# Mutating a nanobody against a phosphoesterase

The target was a phosphoesterase, or possibly one domain of it. The binding site combined strand and helix with loops, mixing charged side chains with aromatic and aliphatic ones.

Target sequence: MTRILVISDTHVREFRELPEGIQQAAREAEWVVHCGDFISLGVLDELRRLTPHFVGVFGNADPSTVRQQLSHQVTFELEGRKIAVIHPHWGGHPDGLEKELALRFPDADVILFGHTHEPCNLKLKGTLLLNPGQGYASFMVPASMAILTVGRSEVSGELLTLTA

Starting nanobody: QVQLVESGGGVVQAGGSLRLSCAASGSGFRLIIMAWYRQAPGNVRRLVAAISVERGKTNYEDSVRGRFTISRDNAENTVSLQMNSLKPEDTAIYYCNVDFYDGVRGSESYSWGQGTQVTVSS

A model of the two together, with the target as the first chain:
């Protein structure tokens, strides 16, 4: 069983500006996935430095300094499970996004995604779709993160809403 | 560095068939996923079908399941879409899309074809 901290859409300039729960989880995690929209190198560089295994993709709000270091998507295997990470760029049409992602990656057991700022923990036809929500608090939207647990026989996600 | 050449579009009566083809060319890449999207007038581009290169697994959007068949030829880096029992609502520009590993950049990337028009008359 491997545990992965999943965060996205953090939209702060420095690691110390992240919600305390995210900061603590990142310092303790062996695996961190960031699903895009860092907005600066401050968060990216610190996550890479702190965690033994970091995976990140760029999002639509990321500047060239971030985009040059990351890809639009990443696929990898862990515990024999195929994991896809993507920040969907194609228009922000929310109806059917999860279904379309599941169709887009026929081999994926798990799809980690951002962009909507809305937490999602959904299984479609054997594929787990997990969006950790936004990694900062805004007026009507709390901060959140997710824990992905990957095993040879199963995968599961847990969404965690954070207090400021 | 991946170029896509699409072919096979055209005009057909309802109930007819068409076969679309898309060949990927270039150097220093390895295909991961090949897909067909379509864009009907006034709508956004939507996924129609996808196939994985390694395992050959296929997925279809619900309205085409049972009528369309996606297939691949890994030796020729080609993806095809056999479209049977065509309906007027299948009228759209069809786009080939691939995900690939770019050996020069050391990262995953994607490429789109130019699109080919499919028109189904009633």
């Amino acid at each position: 069983m491997t545990r992965i901290l999943v965060i996205s859409d953090t939209h702060v300039r420095e690691f110390r500006e992240l919600p305390e729960g995210i900061q603590q989880a990142a310092r303790e995690a062996e695996w961190v996935v960031h699903c895009g929209d860092f907005i600066s190198l401050g968060v990216l560089d610190e996550l890479r430095r702190l965690t033994p295994h970091f995976v990140g993709v760029f999002g639509n709000a990321d500047p060239s300094t971030v985009r040059q270091q990351l890809s639009h998507q990443v696929t990898f295997e862990l515990e024999g499970r195929k994991i896809a990470v993507i920040h969907p760029h194609w228009g922000g049409h929310p109806d059917g996004l999860e279904k379309e992602l599941a169709l887009r990656f026929p081999d994926a057991d798990v799809i980690l995604f951002g962009h909507t700022h809305e937490p999602c923990n959904l299984k479609l036809k054997g594929t787990l779709l997990l969006n950790p929500g936004q990694g900062y608090a805004s007026f009507m939207v709390p901060a959140s993160m997710a824990i992905l647990t990957v095993g040879r026989s199963e995968v599961s996600g847990e969404l965690l809403t954070l207090t400021a | 560095q991946v170029q896509l050449v699409e072919s096979g579009g055209g005009v057909v009566q309802a109930g007819g068939s068409l076969r679309l083809s898309c060949a990927a060319s270039g150097s220093g890449f390895r295909l991961i996923i090949m897909a067909w999207y379509r864009q009907a007038p006034g709508n956004v581009r939507r996924l129609v079908a996808a196939i994985s290169v390694e395992r050959g697994k296929t997925n279809y959007e619900d309205s085409v399941r049972g009528r369309f068949t996606i297939s691949r030829d890994n030796a020729e880096n080609t993806v095809s879409l056999q479209m049977n029992s065509l309906k007027p609502e299948d009228t759209a520009i069809y786009y080939c899309n691939v995900d690939f590993y770019d050996g020069v950049r050391g990262s995953e990337s994607y490429s789109w074809g130019q699109g080919t028009q499919v028109t189904v008359s009633s």

The structures and binding effects described here came from prediction, and none was measured. Numbering runs sequentially along each chain, not by an antibody scheme. Every mutation was in the nanobody, and each variant was built on the current lead, initially the starting design.

## Ile51 to Tyr, Asn59 to Arg, Asp99 to Glu

Benchmarked against the starting design, the variant with isoleucine 51 to tyrosine, asparagine 59 to arginine and aspartate 99 to glutamate ranked far lower for predicted binding. Ile51 had only grazed target Pro106, but Asn59 had hydrogen-bonded to the target backbone, and Asp99 had engaged target Gln73 and Arg104. No reliable complex emerged, and no mutation could be singled out.

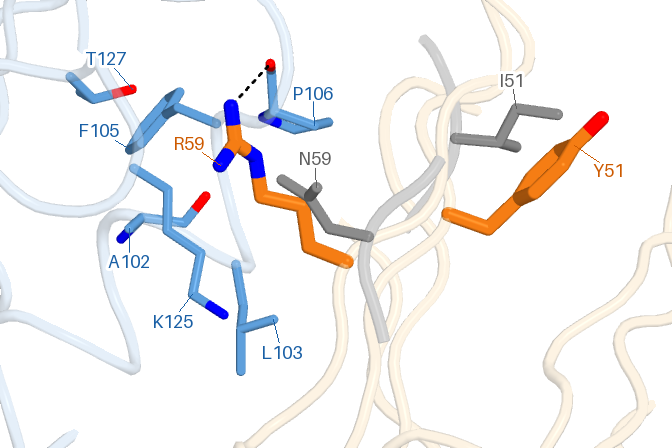
Asn59 to Arg and Ile51 to Tyr near target Ala102, Leu103 and Pro106, with old side chains gray, new ones orange and target residues blue. Dashes in these pictures mark polar contacts in a single prediction; the text follows the consensus of the predictions, so the two can differ.

## Asn59 to Asp

Under asparagine 59 to aspartate, predicted binding was far worse, with no dependable pose. This CDR2 amide had packed against target Leu103 and Pro106 and hydrogen-bonded to the backbone of target Ala102 and Leu103. Aspartate has nearly the same shape but no side-chain hydrogen to donate, which probably made it a poor partner for backbone carbonyls.

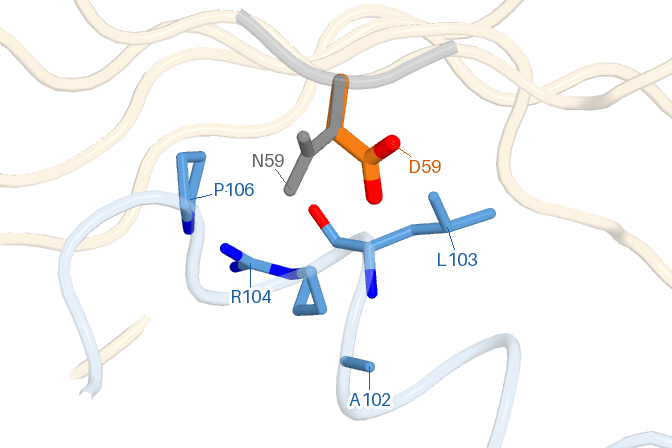
Asn59 to Asp, overlaid on the earlier pose beside target Ala102, Leu103 and Pro106.

## Ser107 to Leu, Tyr110 to Phe

Serine 107 to leucine with tyrosine 110 to phenylalanine stabilized the modelled complex. In CDR3, Ser107 had only brushed target Ser71, whereas leucine packed against target Leu70. Phe110 kept the contact with target His72 and added His89. Extra nonpolar packing plausibly helped, and both mutations entered the current lead.

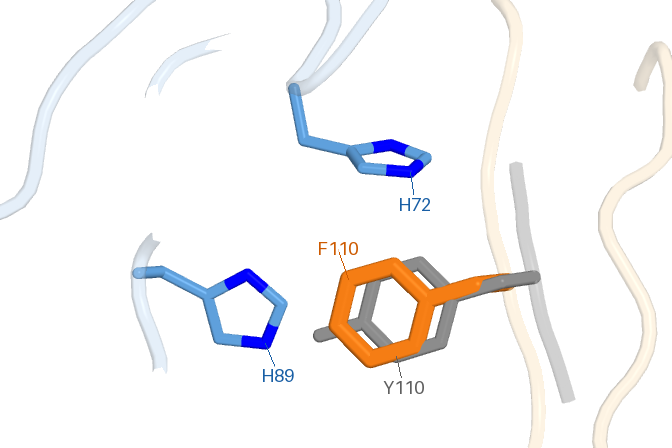
Tyr110 to Phe beside target His72 and His89.

## Leu107 to Arg

Against the current lead, the leucine 107 to arginine variant ranked lower for predicted binding. Packing on target Leu70 gave way to glancing contacts with it and with target Arg67, Gln68 and Ser71. The spot apparently suited a hydrophobic side chain better than a long, charged one.

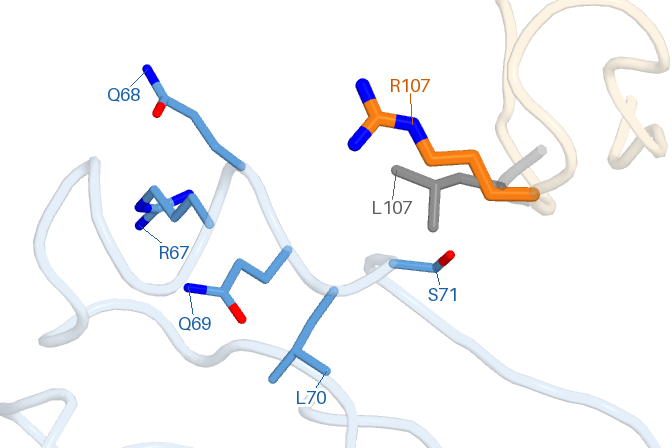
Leu107 to Arg near target Arg67, Gln68, Leu70 and Ser71.

## Ile33 to Thr, Ser109 to Val

With isoleucine 33 to threonine and serine 109 to valine, computed binding was far worse, and the pose became uncertain. Ile33 in CDR1 had packed against target Phe105, while Ser109 had scarcely reached target His72. Weaker hydrophobic cover for the phenyl ring was a plausible cause, though untested alone.

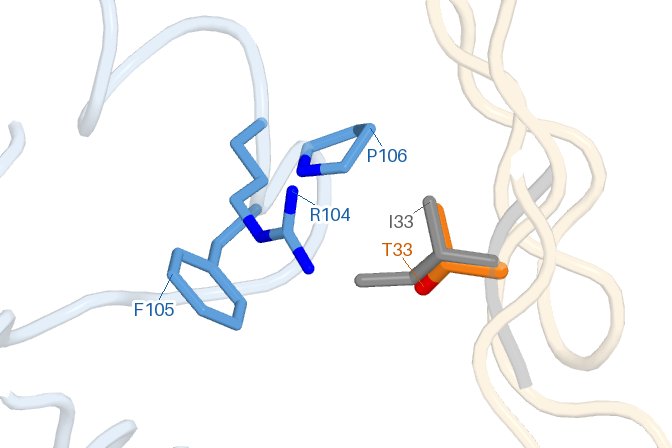
Ile33 to Thr beside target Arg104, Phe105 and Pro106.

## Ser52 to Gln, Asn97 to Leu, Ser109 to Asn

Together, serine 52 to glutamine, asparagine 97 to leucine and serine 109 to asparagine greatly destabilized the predicted complex, leaving no trustworthy pose. Ser52 had hydrogen-bonded to target Asp107; the other two had made only marginal contacts. Glutamine may have been too long for the serine's place.

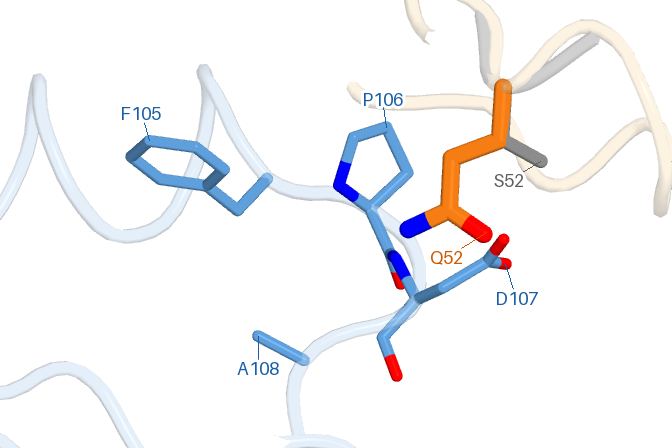
Ser52 to Gln, overlaid on the earlier pose beside target Pro106 and Asp107.

## Ile51 to Val, Asp99 to Gln, Glu108 to Lys

The variant with isoleucine 51 to valine, aspartate 99 to glutamine and glutamate 108 to lysine ranked far below the current lead for predicted binding and could not be placed reliably. Glu108 had hydrogen-bonded to target Gln73 and Thr75, including the latter's backbone. Lysine cannot accept such bonds through its side chain, although the accompanying mutations, one removing Asp99's salt bridge, clouded the cause.

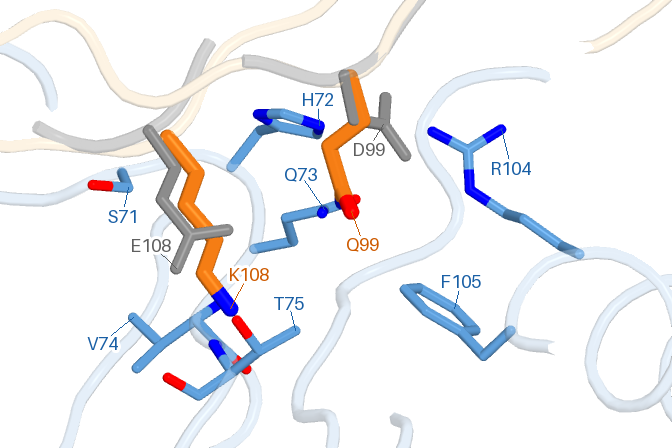
Glu108 to Lys and Asp99 to Gln, overlaid on the earlier pose near target Gln73, Thr75 and Arg104.

## Ser52 to Ile, Glu54 to Asp

Under serine 52 to isoleucine and glutamate 54 to aspartate, modelled binding was far worse. The hydrogen bond from position 52 to target Asp107 and the salt bridge from 54 to target Lys82 both disappeared, as did Ile33's packing on target Phe105. New contacts, including a salt bridge from nanobody Arg55 to target Asp107, evidently did not compensate.

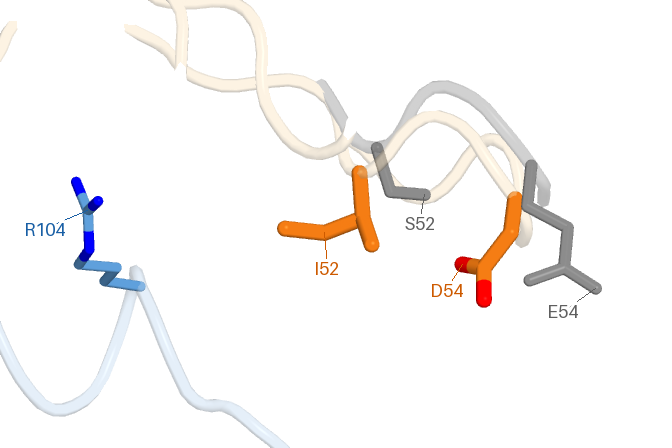
Ser52 to Ile and Glu54 to Asp, with the old binder overlaid on the new pose and target Arg104 drawn.

## Phe110 to Asp

Phenylalanine 110 to aspartate left the predicted stability of the complex about unchanged. Aspartate still packed against target His72 but lost His89. The ring therefore seemed dispensable, hinting that Leu107 had mattered more in the earlier pair. The current lead kept phenylalanine.

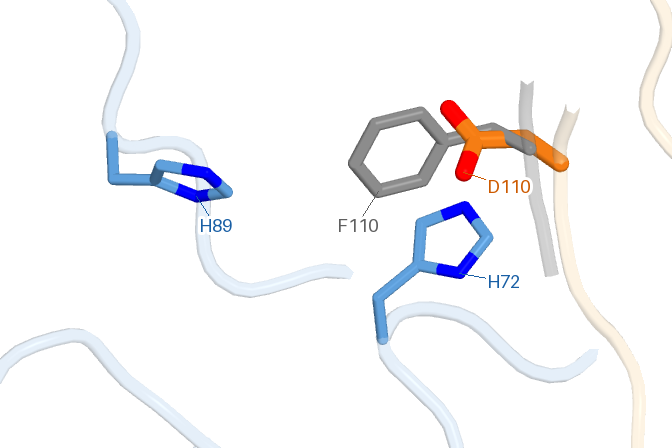
Phe110 to Asp beside target His72 and His89.

## Asp99 to Ala

Compared with the current lead, the aspartate 99 to alanine variant ranked higher for predicted binding and was carried forward. Alanine gave up the hydrogen bond to target Gln73 and the salt bridge to target Arg104. Elsewhere in CDR3, Arg105 gained a hydrogen bond to the backbone of target Gln68, and Leu107 packed against target Gln69. Perhaps burying the carboxylate had cost more than its bonds repaid, or the smaller residue let the loop settle.

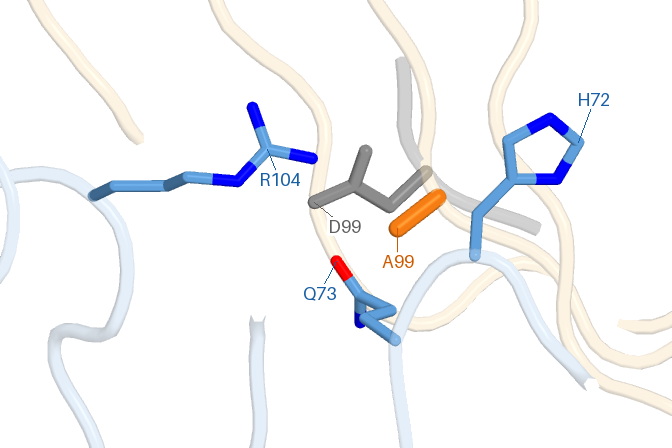
Asp99 to Ala near target His72, Gln73 and Arg104.

## Ser52 to Tyr

Under serine 52 to tyrosine, expected binding was far worse, without a credible pose. Serine had sat against target Pro106 while hydrogen-bonding to Asp107. Tyrosine carries its hydroxyl at the end of a bulky ring, for which there was probably no room.

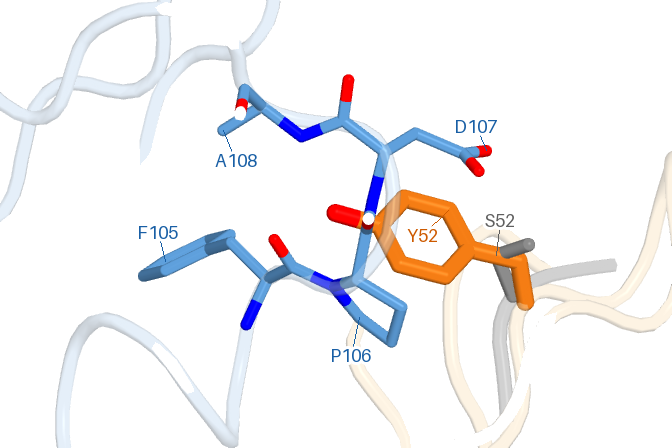
Ser52 to Tyr, overlaid on the earlier pose beside target Phe105, Pro106 and Asp107.

## Ile33 to Gln, Arg55 to Asn

Isoleucine 33 to glutamine with arginine 55 to asparagine strongly destabilized the modelled complex, and no pose was convincing. Arg55 had packed against target Lys82 and Asp107, despite sharing the lysine's charge. A polar residue again replaced the partner of target Phe105, but again not in isolation.

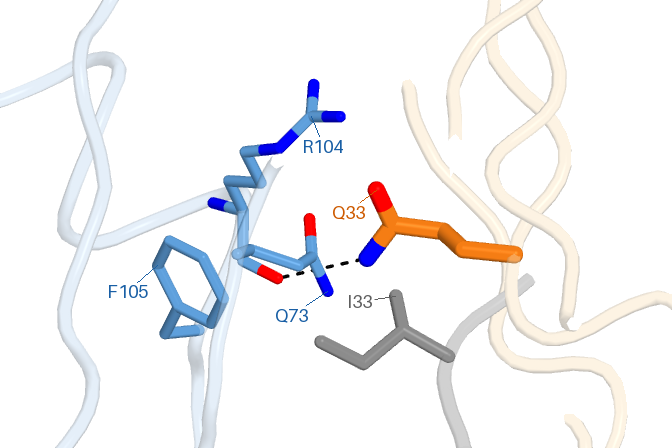
Ile33 to Gln near target Gln73, Arg104 and Phe105.

## Lys57 to Arg, Gly103 to Glu, Val104 to Ser

The variant with lysine 57 to arginine, glycine 103 to glutamate and valine 104 to serine ranked higher for predicted binding and became the current lead. Position 57 kept its packing on target Pro106, trading a hydrogen bond to that backbone for a salt bridge with target Asp107. Framework Trp112 also gained packing on target Trp90. Positions 103 and 104 made no lasting target contact before or after, but could have influenced CDR3's shape, so credit remained shared.

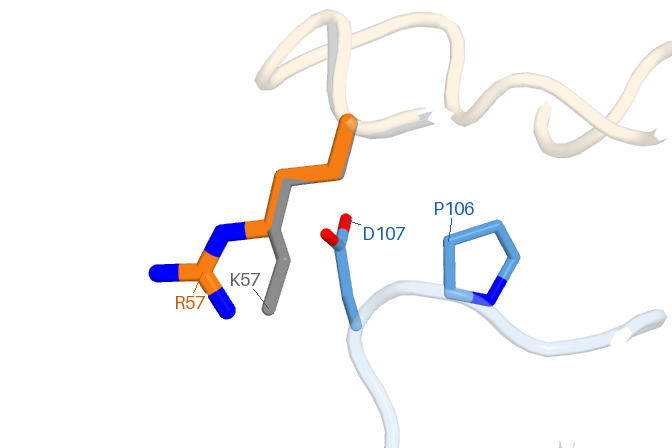
Lys57 to Arg beside target Pro106 and Asp107.

## Asn59 to Asp, Glu108 to Asp, Phe110 to Lys

With asparagine 59 to aspartate, glutamate 108 to aspartate and phenylalanine 110 to lysine, predicted binding was far worse and the pose unresolved. Asp59 alone had already had that effect. Shortening Glu108 may also have broken its hydrogen bonds, while lysine replaced a ring that had packed against target His72 and Trp90.

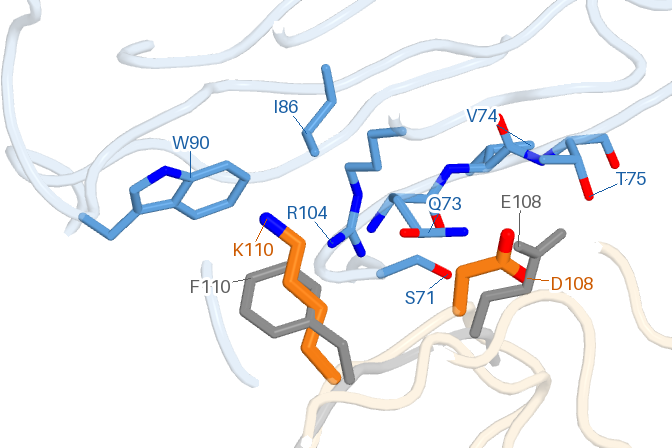
Glu108 to Asp and Phe110 to Lys, overlaid on the earlier pose near target Gln73, Thr75 and Trp90.

## Ser52 to Tyr, with Arg57 present

On the updated lead, serine 52 to tyrosine again greatly destabilized the computed complex, leaving its pose uncertain. Arg57's salt bridge to target Asp107 apparently did not make the serine's snug fit against target Pro106 and Asp107 expendable.

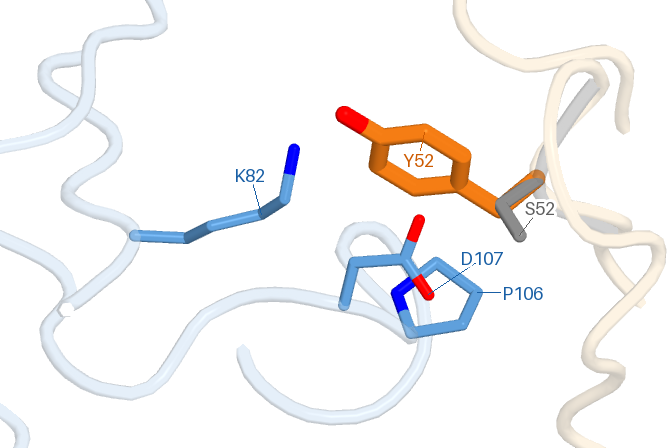
Ser52 to Tyr, overlaid on the earlier pose near target Lys82, Pro106 and Asp107.

## Glu108 to Leu

Benchmarked against the current lead, the glutamate 108 to leucine variant ranked far lower for predicted binding, with no reliable placement. Glutamate had lain along target Gln73, Val74 and Thr75, while its backbone bonded to target Ser71 and His72. Leucine offers packing but no side-chain hydrogen bonds, suggesting that the carboxylate anchored this stretch.

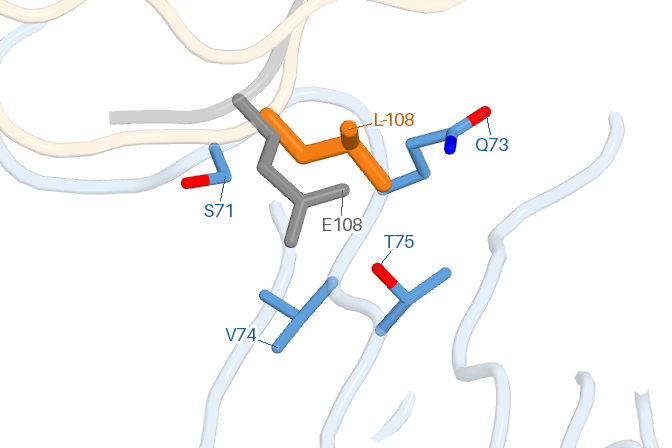
Glu108 to Leu, overlaid on the earlier pose beside target Gln73, Val74 and Thr75.

## The resulting design and the target's preferences

The best design carried Arg57, Ala99, Glu103, Ser104, Leu107 and Phe110. It ranked far above the start for predicted binding, with a confidently modelled interface.

Final nanobody: QVQLVESGGGVVQAGGSLRLSCAASGSGFRLIIMAWYRQAPGNVRRLVAAISVERGRTNYEDSVRGRFTISRDNAENTVSLQMNSLKPEDTAIYYCNVAFYDESRGLESFSWGQGTQVTVSS

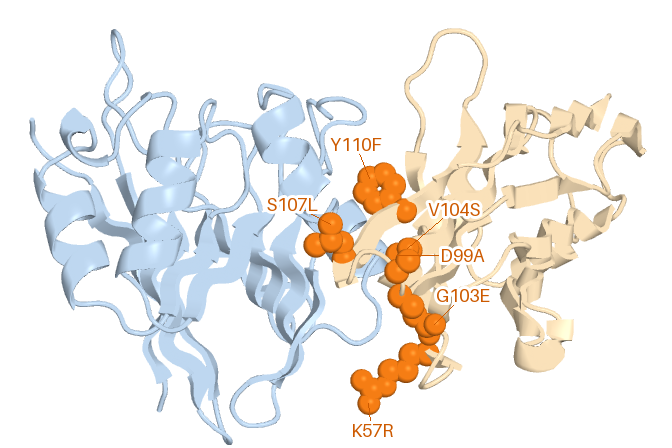
The whole final complex, with the target pale blue, the nanobody pale orange and side chains that differ from the start as orange spheres.

Around target residues 102 to 107, the predictions favored a small hydroxyl at nanobody position 52 and a neutral amide at 59. Less certainly, they favored a hydrophobe at 33 for target Phe105, arginine at 57 for target Asp107 and glutamate at 54 for target Lys82. Framework Tyr37 and Leu47 also contacted this segment, but were never varied.

Along target residues 69 to 75, they favored glutamate at nanobody position 108, a hydrophobe at 107 and alanine over aspartate at 99, while 110 tolerated either a ring or an acid. They argued most clearly against bulk at 52, aspartate at 59, arginine at 107 and loss of the carboxylate at 108.